Substitutions in an antibody Fv designed against a DUF1330 protein

The target was a DUF1330 domain-containing protein from Hyphomicrobiales: MPKAYWVVTYRSVTNPAAWEAYAKLAKPAIAEAGGRFLALTQPAKVYESGMNQRVVLVEFDNLEKAIACHDTPGYAAALKALGTGNVERDLRIVEGAA

The starting Fv had these variable domains: VH: QVQLQQSGPELVRPGASVKMSCKASGYNFKYGVLHWVKQRPGQALEWIGMIFPRSGEETLNQKFRGKATLNVDKSSNTAYMQLSSLTSEDSAVYYCARLGKGALYWGQGTTLTVSS VL: DIQMTQSPASLSASVGETVTITCRASENIGYALTWYQQKQGKSPQLLVYNADDLEEGVPSRFSGSGSGTQFSLKINSLQPEDFGGYFCQHSTLKATTFGGGTKLEVK

In silico complex, binder last:
Amino acid sequence: MPKAYWVVTYRSVTNPAAWEAYAKLAKPAIAEAGGRFLALTQPAKVYESGMNQRVVLVEFDNLEKAIACHDTPGYAAALKALGTGNVERDLRIVEGAA
Amino acid sequence: QVQLQQSGPELVRPGASVKMSCKASGYNFKYGVLHWVKQRPGQALEWIGMIFPRSGEETLNQKFRGKATLNVDKSSNTAYMQLSSLTSEDSAVYYCARLGKGALYWGQGTTLTVSS
Amino acid sequence: DIQMTQSPASLSASVGETVTITCRASENIGYALTWYQQKQGKSPQLLVYNADDLEEGVPSRFSGSGSGTQFSLKINSLQPEDFGGYFCQHSTLKATTFGGGTKLEVK
């Protein structure tokens, strides 16, 4: 089965403390669900409509596990800690090429 | 509307096996982790295990290894659990439940009675 | 393995009273605690997720609280339909654990 990925691009982080609280819960929840961080960093270079904001790539063994991770209580708790209005981001779950 | 429709009650003899079903609708079955749970009369819930429908990968509570087997039929959006070597201890209500948004969403249960 | 300890196991109360049920996790689980109601002969129904987020359609007399290892479910001004079973739950993609349950009975 192909690998699968969380592709997360941030547009803004207006409350960094909320993001840090989220990350403390999200990282272990993602790891427990079998996610492996491939990137968690600022872009090295930005083109076109790209933004100089954090990019996160997480790899999973398959699409089911990538989707299930988002539905776990552990990740739901991380989202609660993040709250609303504290970041603007795009989170997409995709299946990799074979 | 997410629904989990479980098969009807079963009355079986000790030593037999039984297979019960859980038909899902209202969500993408292939991507919903599905759990099985046992509840004896007047007792707490016991987690049996879970199955990833697309791959068929199961994770069982150690207590139920050798007792329970989990399967799915993706074409009919139906999960199955088989219980083997039945004893009176297996008499219970069995629930299937879907993981979604940090919680479980439950079917109506299947009553199993194991009687001499 | 995370263990959930729920108390009390049994509780008698009258309509109109306020009751509190507690769950303790054997290790820090943040807000990852879910509460369910189970009326006799019925499947569990979601009440509260994320420790204190009320599910759509659940009456506001129900409230959850806590984080880390200590959690509570409070029912204000009990109604006749509130008598039955209650339990907490925590799960990961490796295991699911339930509290032992609380039977709420009319006095």

All structures and outcomes described here were computed, and none was measured. Heavy- and light-chain residues are prefixed H: and L:, target residues are unprefixed, and numbering is sequential along each chain.

The site was mostly helical. The heavy chain covered Leu63 to Thr72 and reached Met1 and Glu95, while the light chain lay across Glu32, Ala33 and the stretch from Ala68 to Lys80. Each mutant was compared with the parent, meaning the best design up to that point.

H:Glu57Ser, H:Leu99Glu and H:Gly100Ser together seemed unfavorable to predicted binding. The CDR-H2 salt bridge from H:Glu57 to Lys65 disappeared. In CDR-H3, H:Leu99 had rested against Asp71 and Thr72, whereas glutamate, a questionable neighbor for an aspartate, only grazed them. Position H:100 remained peripheral.

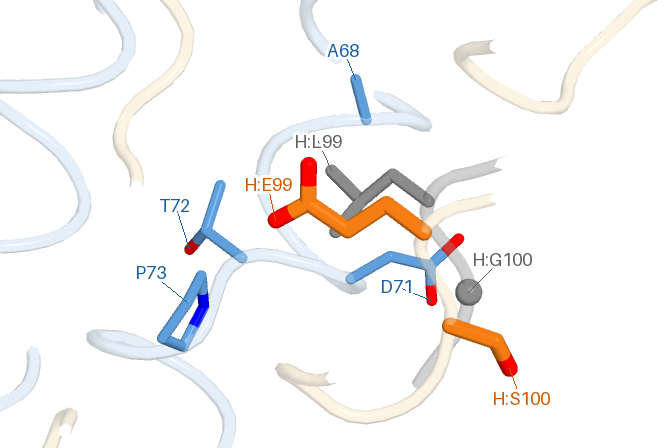
H:Leu99Glu and H:Gly100Ser beside Asp71, Thr72 and Pro73, with old side chains gray, new ones orange and target residues blue. The close-ups each come from a single predicted structure, whose polar contacts are dashed; the text counts only contacts that most of the models share.

The mutant bearing H:Tyr31Arg and L:Asn50Phe was predicted to engage the target far less tightly than the parent. H:Tyr31 had covered hydrophobic Leu63 and Ile67, and L:Asn50 had met Ala76 and Lys80. The mutant could not be placed reliably, so its contacts offered no explanation.

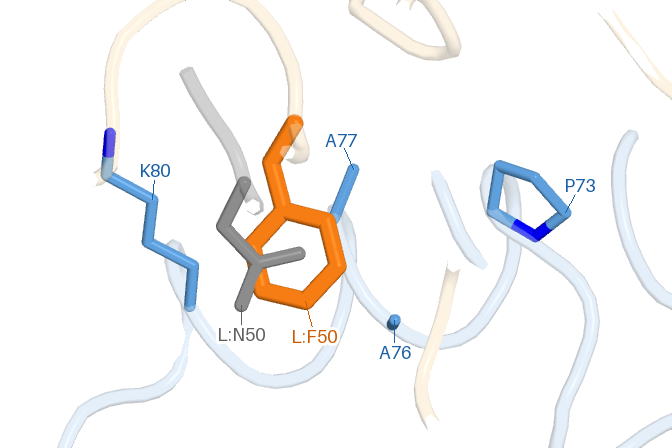
L:Asn50Phe with Ala76, Ala77 and Lys80.

For H:Val33Thr, L:Tyr31Leu and L:Lys94Arg, the result was essentially unchanged predicted binding. In CDR-L1, leucine kept the tyrosine's contact with Lys80 but not with Ala77, and the other two positions stayed marginal. H:Leu99 exchanged Asp71 for Pro73, which L:Ser91 also contacted.

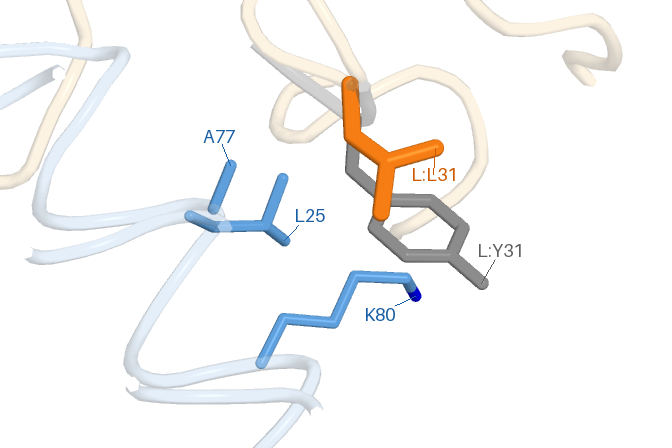
L:Tyr31Leu with Ala77 and Lys80.

L:Ala32Val and L:Thr92Lys appeared to favor modelled binding, and this mutant became the parent. The larger valine extended from Pro73 to Gly74, plausibly filling space over the glycine. Lysine retained the contact with Glu32, complementing its charge without a salt bridge. Neighboring L:Leu93 gained a backbone hydrogen bond to Glu32 and left Ala68. Neither substitution was tested alone.

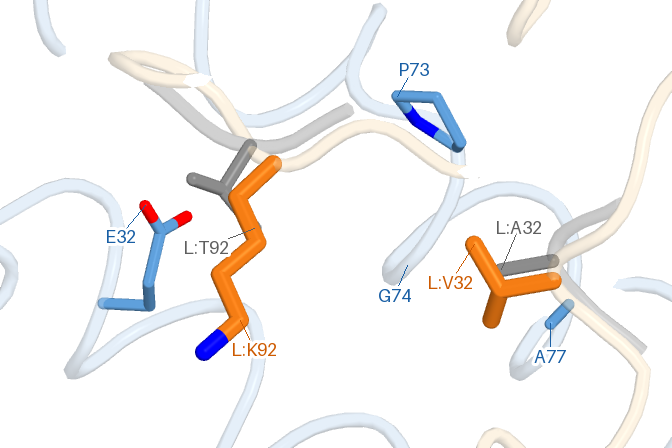
L:Ala32Val and L:Thr92Lys with Glu32, Pro73 and Gly74.

With H:Leu99Trp, the Fv was expected to bind less tightly than the parent. Tryptophan lay against Pro73 instead of Asp71 and Thr72, and the main-chain hydrogen bond between H:Gly102 and Asp71 was lost. The bulky ring probably disturbed the seating of CDR-H3.

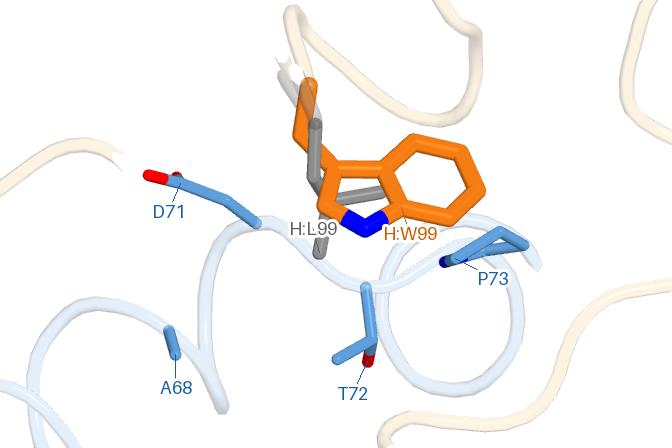
H:Leu99Trp with Asp71, Thr72 and Pro73.

L:Tyr31Ile improved predicted binding and was carried forward. In the parent, the tyrosine had contacted only Lys80, whereas isoleucine reached Ala77 as well. Its compact, branched shape apparently suited the nonpolar surface of the alanine and the lysine's aliphatic stem.

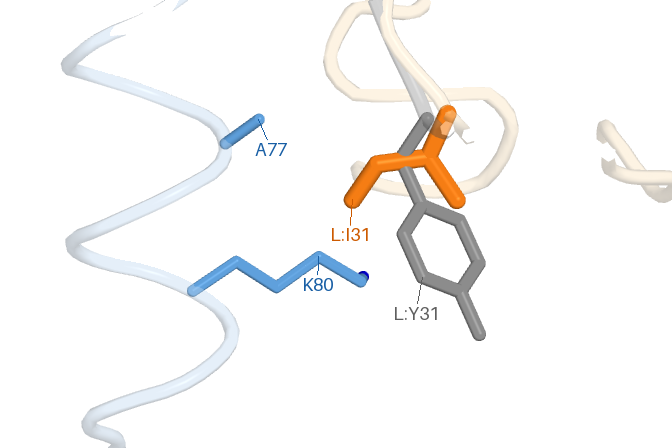
L:Tyr31Ile with Ala77 and Lys80.

H:Phe52Leu, H:Glu57Arg and H:Gly100Glu seemed strongly unfavorable to computed binding. Leucine kept the phenylalanine's contact with Glu64 but lost Lys65, and arginine replaced the salt bridge to Lys65 with a nearby positive charge, presumably repulsive. H:Arg54 also lost its backbone hydrogen bond to Glu64, while H:Glu100 merely brushed Asp71.

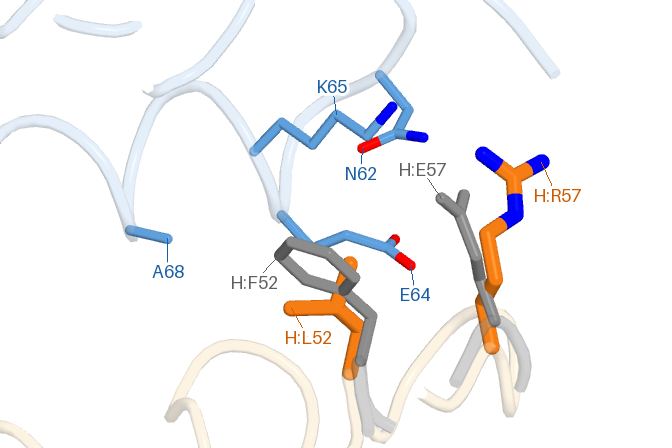
H:Phe52Leu and H:Glu57Arg with Glu64 and Lys65.

The Fv carrying L:Ile31Asp and L:Asn50Gly was predicted to hold the target less tightly. Aspartate largely gave up the packing against Ala77 and Lys80. In CDR-L2, the parent's asparagine had hydrogen-bonded to the backbone of Ala76 and Ala77, and glycine offered only a backbone bond to Lys80 in exchange. Either loss could have mattered.

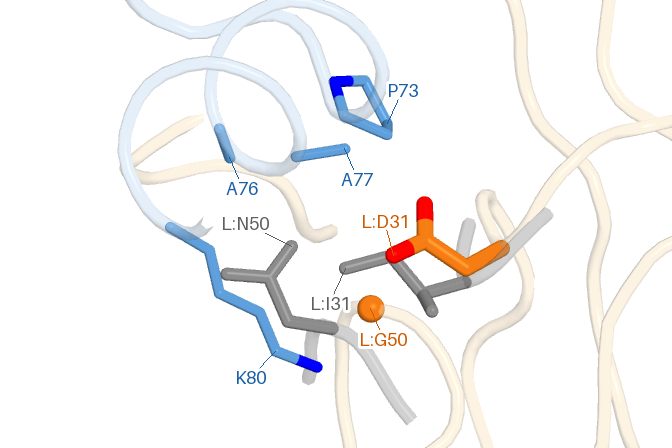
L:Asn50Gly and L:Ile31Asp with Ala76, Ala77 and Lys80.

The net effect of H:Lys101Asp, L:Ser91Ala and L:Leu93Phe was better predicted binding, and all three were retained. In CDR-L3, alanine settled against Pro73, which serine had only skimmed. Phenylalanine kept the leucine's contacts and added packing against Glu32, Lys65 and Ala68. This fuller coverage may have outweighed the placement of H:Asp101 near the similarly charged Asp71, although individual contributions were unresolved.

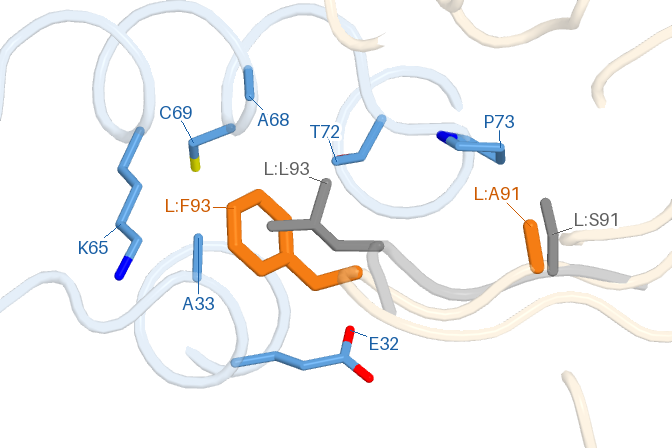
L:Leu93Phe and L:Ser91Ala with Glu32, Ala33, Lys65, Ala68, Thr72 and Pro73.

H:Gly56Arg, L:Gly30Lys and L:Phe93Leu appeared inconsequential for modelled binding. H:Arg56, like glycine, found no lasting partner, while L:Lys30 newly reached Leu25. Leucine gave up Lys65 and Glu32, including the backbone hydrogen bond, and L:Ala91 lost Pro73.

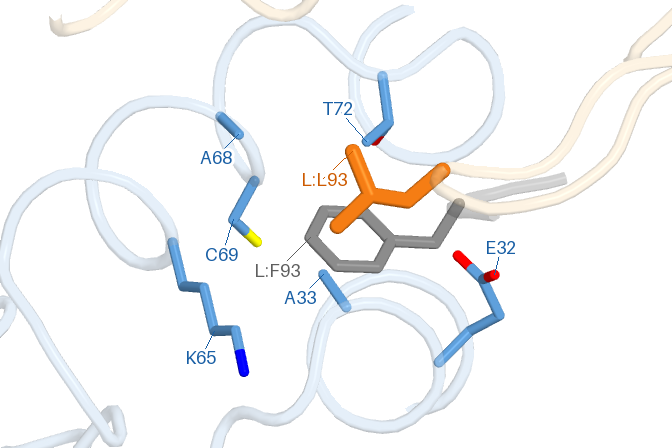
L:Phe93Leu with Glu32, Ala33, Lys65, Ala68 and Thr72.

With only L:Gly30Lys and L:Phe93Leu, the Fv was expected to bind about as tightly as the parent, suggesting that H:Gly56Arg had mattered little. The contacts changed much as before, except that the hydrogen bond to Glu32 survived. Either the Leu25 contact compensated for the smaller side chain at L:93, or leucine was adequate there.

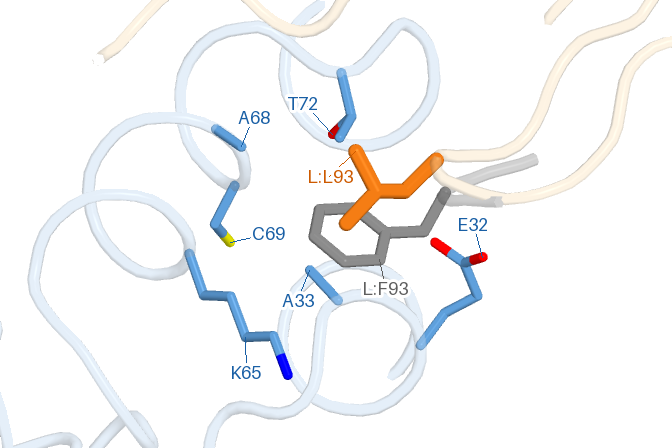
L:Phe93Leu beside Glu32, Ala33, Lys65, Ala68 and Thr72.

H:Pro53Tyr with H:Glu57Arg gave poorer predicted binding. Tyrosine lost the proline's slight contact with Glu64, and arginine abandoned the Lys65 salt bridge for glancing contacts with Met1, Asn62 and Glu64. H:Arg54 again lost its backbone bond to Glu64. Every mutant lacking H:Glu57 had fared worse, which suggested a useful charge pair, though each carried other substitutions.

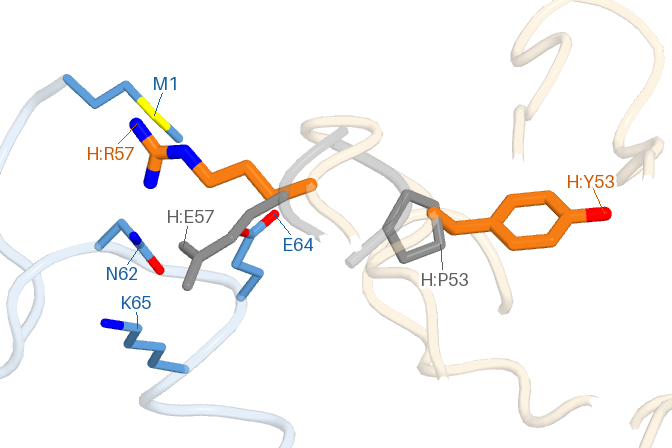
H:Glu57Arg and H:Pro53Tyr with Met1, Asn62, Glu64 and Lys65.

H:Tyr31Trp and L:Phe93Tyr seemed detrimental to computed binding. Tryptophan preserved the contacts with Leu63, Glu64 and Ile67, but L:Tyr93 lost Lys65, Ala68 and the backbone bond to Glu32. Packing by H:Leu99, L:Val32 and L:Ala91 also diminished along Thr72 to Gly74. The added hydroxyl may have fitted poorly where nonpolar side chains had been accommodated.

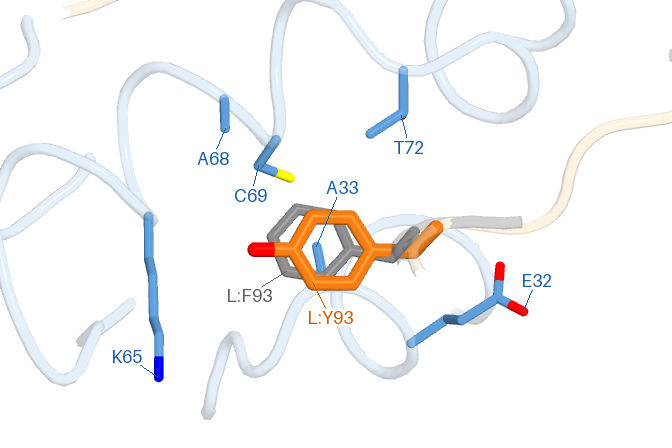
L:Phe93Tyr with Glu32, Ala33, Lys65, Ala68 and Thr72.

The mutant bearing H:Tyr31Arg, H:Gly100Arg and H:Gly102Arg was predicted to bind about as tightly as the parent. H:Arg31 lost Glu64 but still covered Leu63 and Ile67, presumably through its aliphatic stem. H:Arg102 kept the main-chain bond to Asp71 and added Ala76, while H:Arg100 stayed peripheral. This tolerance of H:Arg31 cast suspicion on L:Asn50Phe, its earlier companion.

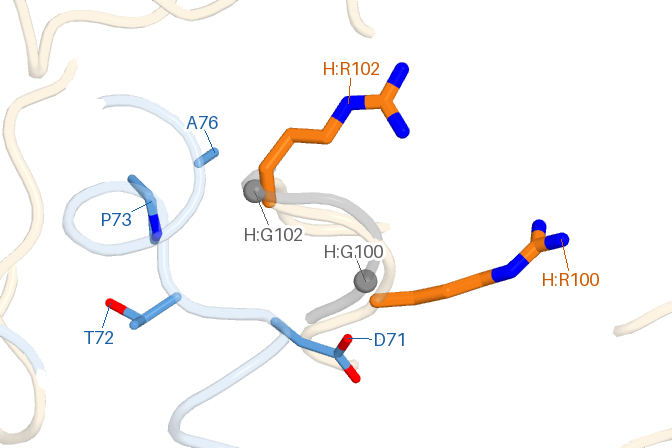
H:Gly102Arg and H:Gly100Arg with Asp71 and Ala76.

L:Asn50Tyr alone lowered predicted binding. The ring still lay against Ala76 and Lys80, but the hydrogen bonds to the backbone of Ala76 and Ala77 vanished, and L:Ile31 lost Lys80. Together with the phenylalanine and glycine mutants, this implied that the small amide supplied bonds that packing could not replace.

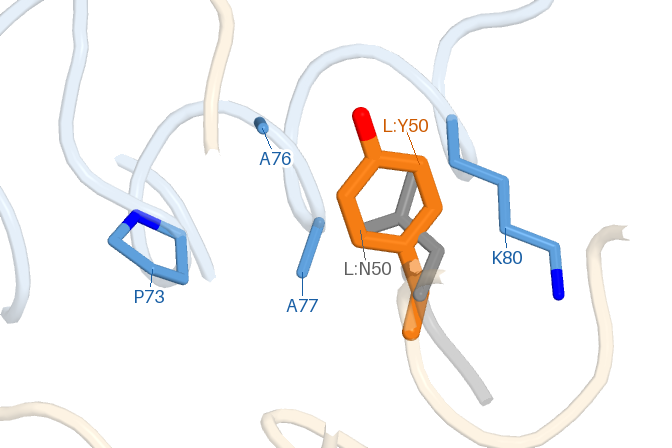
L:Asn50Tyr with Ala76, Ala77 and Lys80.

H:Phe52Trp, H:Ser55Leu and L:Ile31Val appeared highly unfavorable to modelled binding. Leucine touched Met1, Asn62 and Glu64 but lost the serine's hydrogen bonds to Glu64, and H:Arg54 traded its backbone bond to that residue for a salt bridge. Tryptophan and H:Leu99 gained Ala68, while L:Val31 lost Lys80, L:Asp53 no longer lay against it, and L:Lys92 left Glu32. The new contacts apparently could not offset these losses.

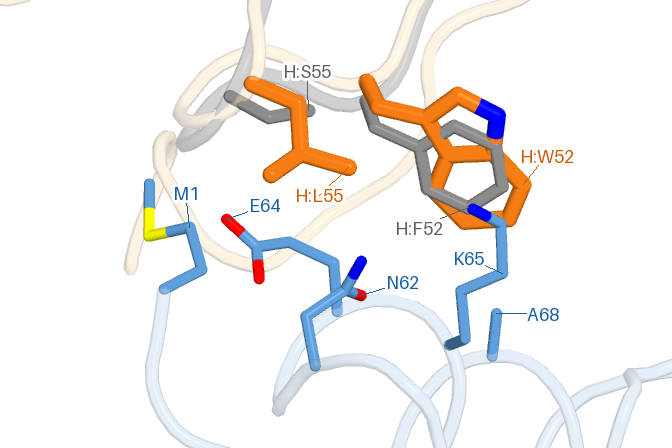
H:Ser55Leu and H:Phe52Trp with Met1, Asn62, Glu64, Lys65 and Ala68.

With H:Phe52His and H:Ser55Phe, the Fv was expected to engage the target far less tightly. No dependable arrangement of the complex emerged, so new contacts could not be assessed. Removing the serine hydroxyl that bonded Glu64 was a plausible cause, as was altering the ring against Glu64 and Lys65.

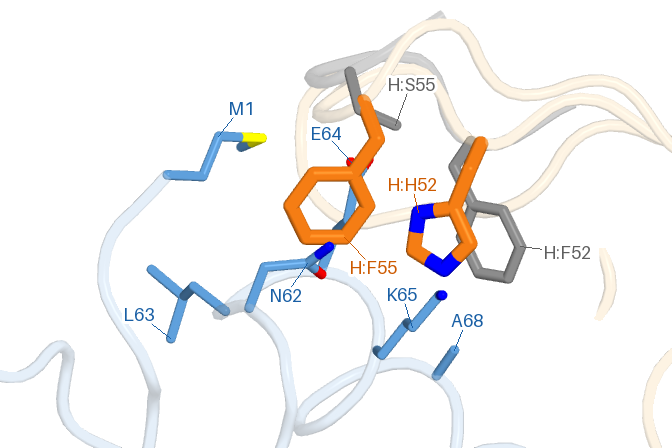
H:Ser55Phe and H:Phe52His, superimposed on the parent's pose, with Met1, Glu64 and Lys65.

The best design combined H:Lys101Asp, L:Tyr31Ile, L:Ala32Val, L:Ser91Ala, L:Thr92Lys and L:Leu93Phe. Its interface was modelled with confidence, and it was predicted to bind far better than the starting Fv.

Its sequence was: VH: QVQLQQSGPELVRPGASVKMSCKASGYNFKYGVLHWVKQRPGQALEWIGMIFPRSGEETLNQKFRGKATLNVDKSSNTAYMQLSSLTSEDSAVYYCARLGDGALYWGQGTTLTVSS VL: DIQMTQSPASLSASVGETVTITCRASENIGIVLTWYQQKQGKSPQLLVYNADDLEEGVPSRFSGSGSGTQFSLKINSLQPEDFGGYFCQHAKFKATTFGGGTKLEVK

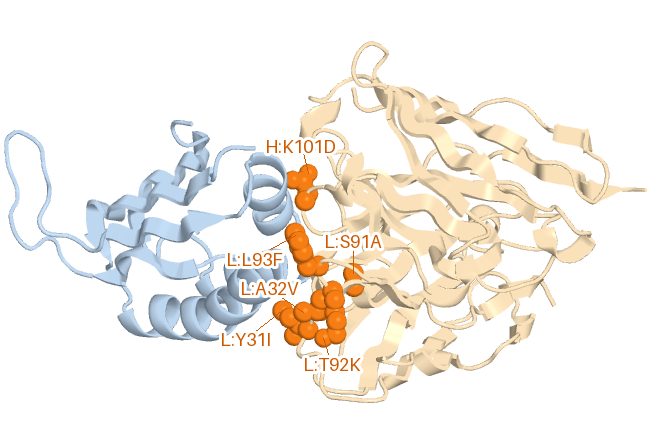
The final complex, with the target pale blue, the Fv pale orange and side chains that differ from the start as orange spheres.

Overall, the predictions favored precise polar contacts flanking a closely fitted, largely nonpolar center. On the heavy chain, they favored H:Phe52 against Glu64 and Lys65, hydrogen bonds from H:Arg54 and H:Ser55 to Glu64, and salt bridges from H:Arg54 to Glu95 and H:Glu57 to Lys65, although these were never probed singly. H:Leu99 suited Asp71 and Thr72, beside the main-chain bond from H:102, while Leu63 and Ile67 accepted either tyrosine or arginine at H:31.

On the light chain, the preferred designs had isoleucine at L:31, valine at L:32 and alanine at L:91 over Pro73 to Lys80, lysine at L:92 beside Glu32, and phenylalanine or leucine at L:93. L:Asn50 bonded the target backbone, and L:Asp52 and L:Asp53, never varied, paired with Lys80. The clearest changes to avoid were tryptophan at H:99 and tyrosine at L:50. On less direct evidence, the predictions also disfavored other replacements of L:Asn50, removal of the acid at H:57, changes at H:52, bulky nonpolar residues at H:55, aspartate at L:31 and tyrosine at L:93.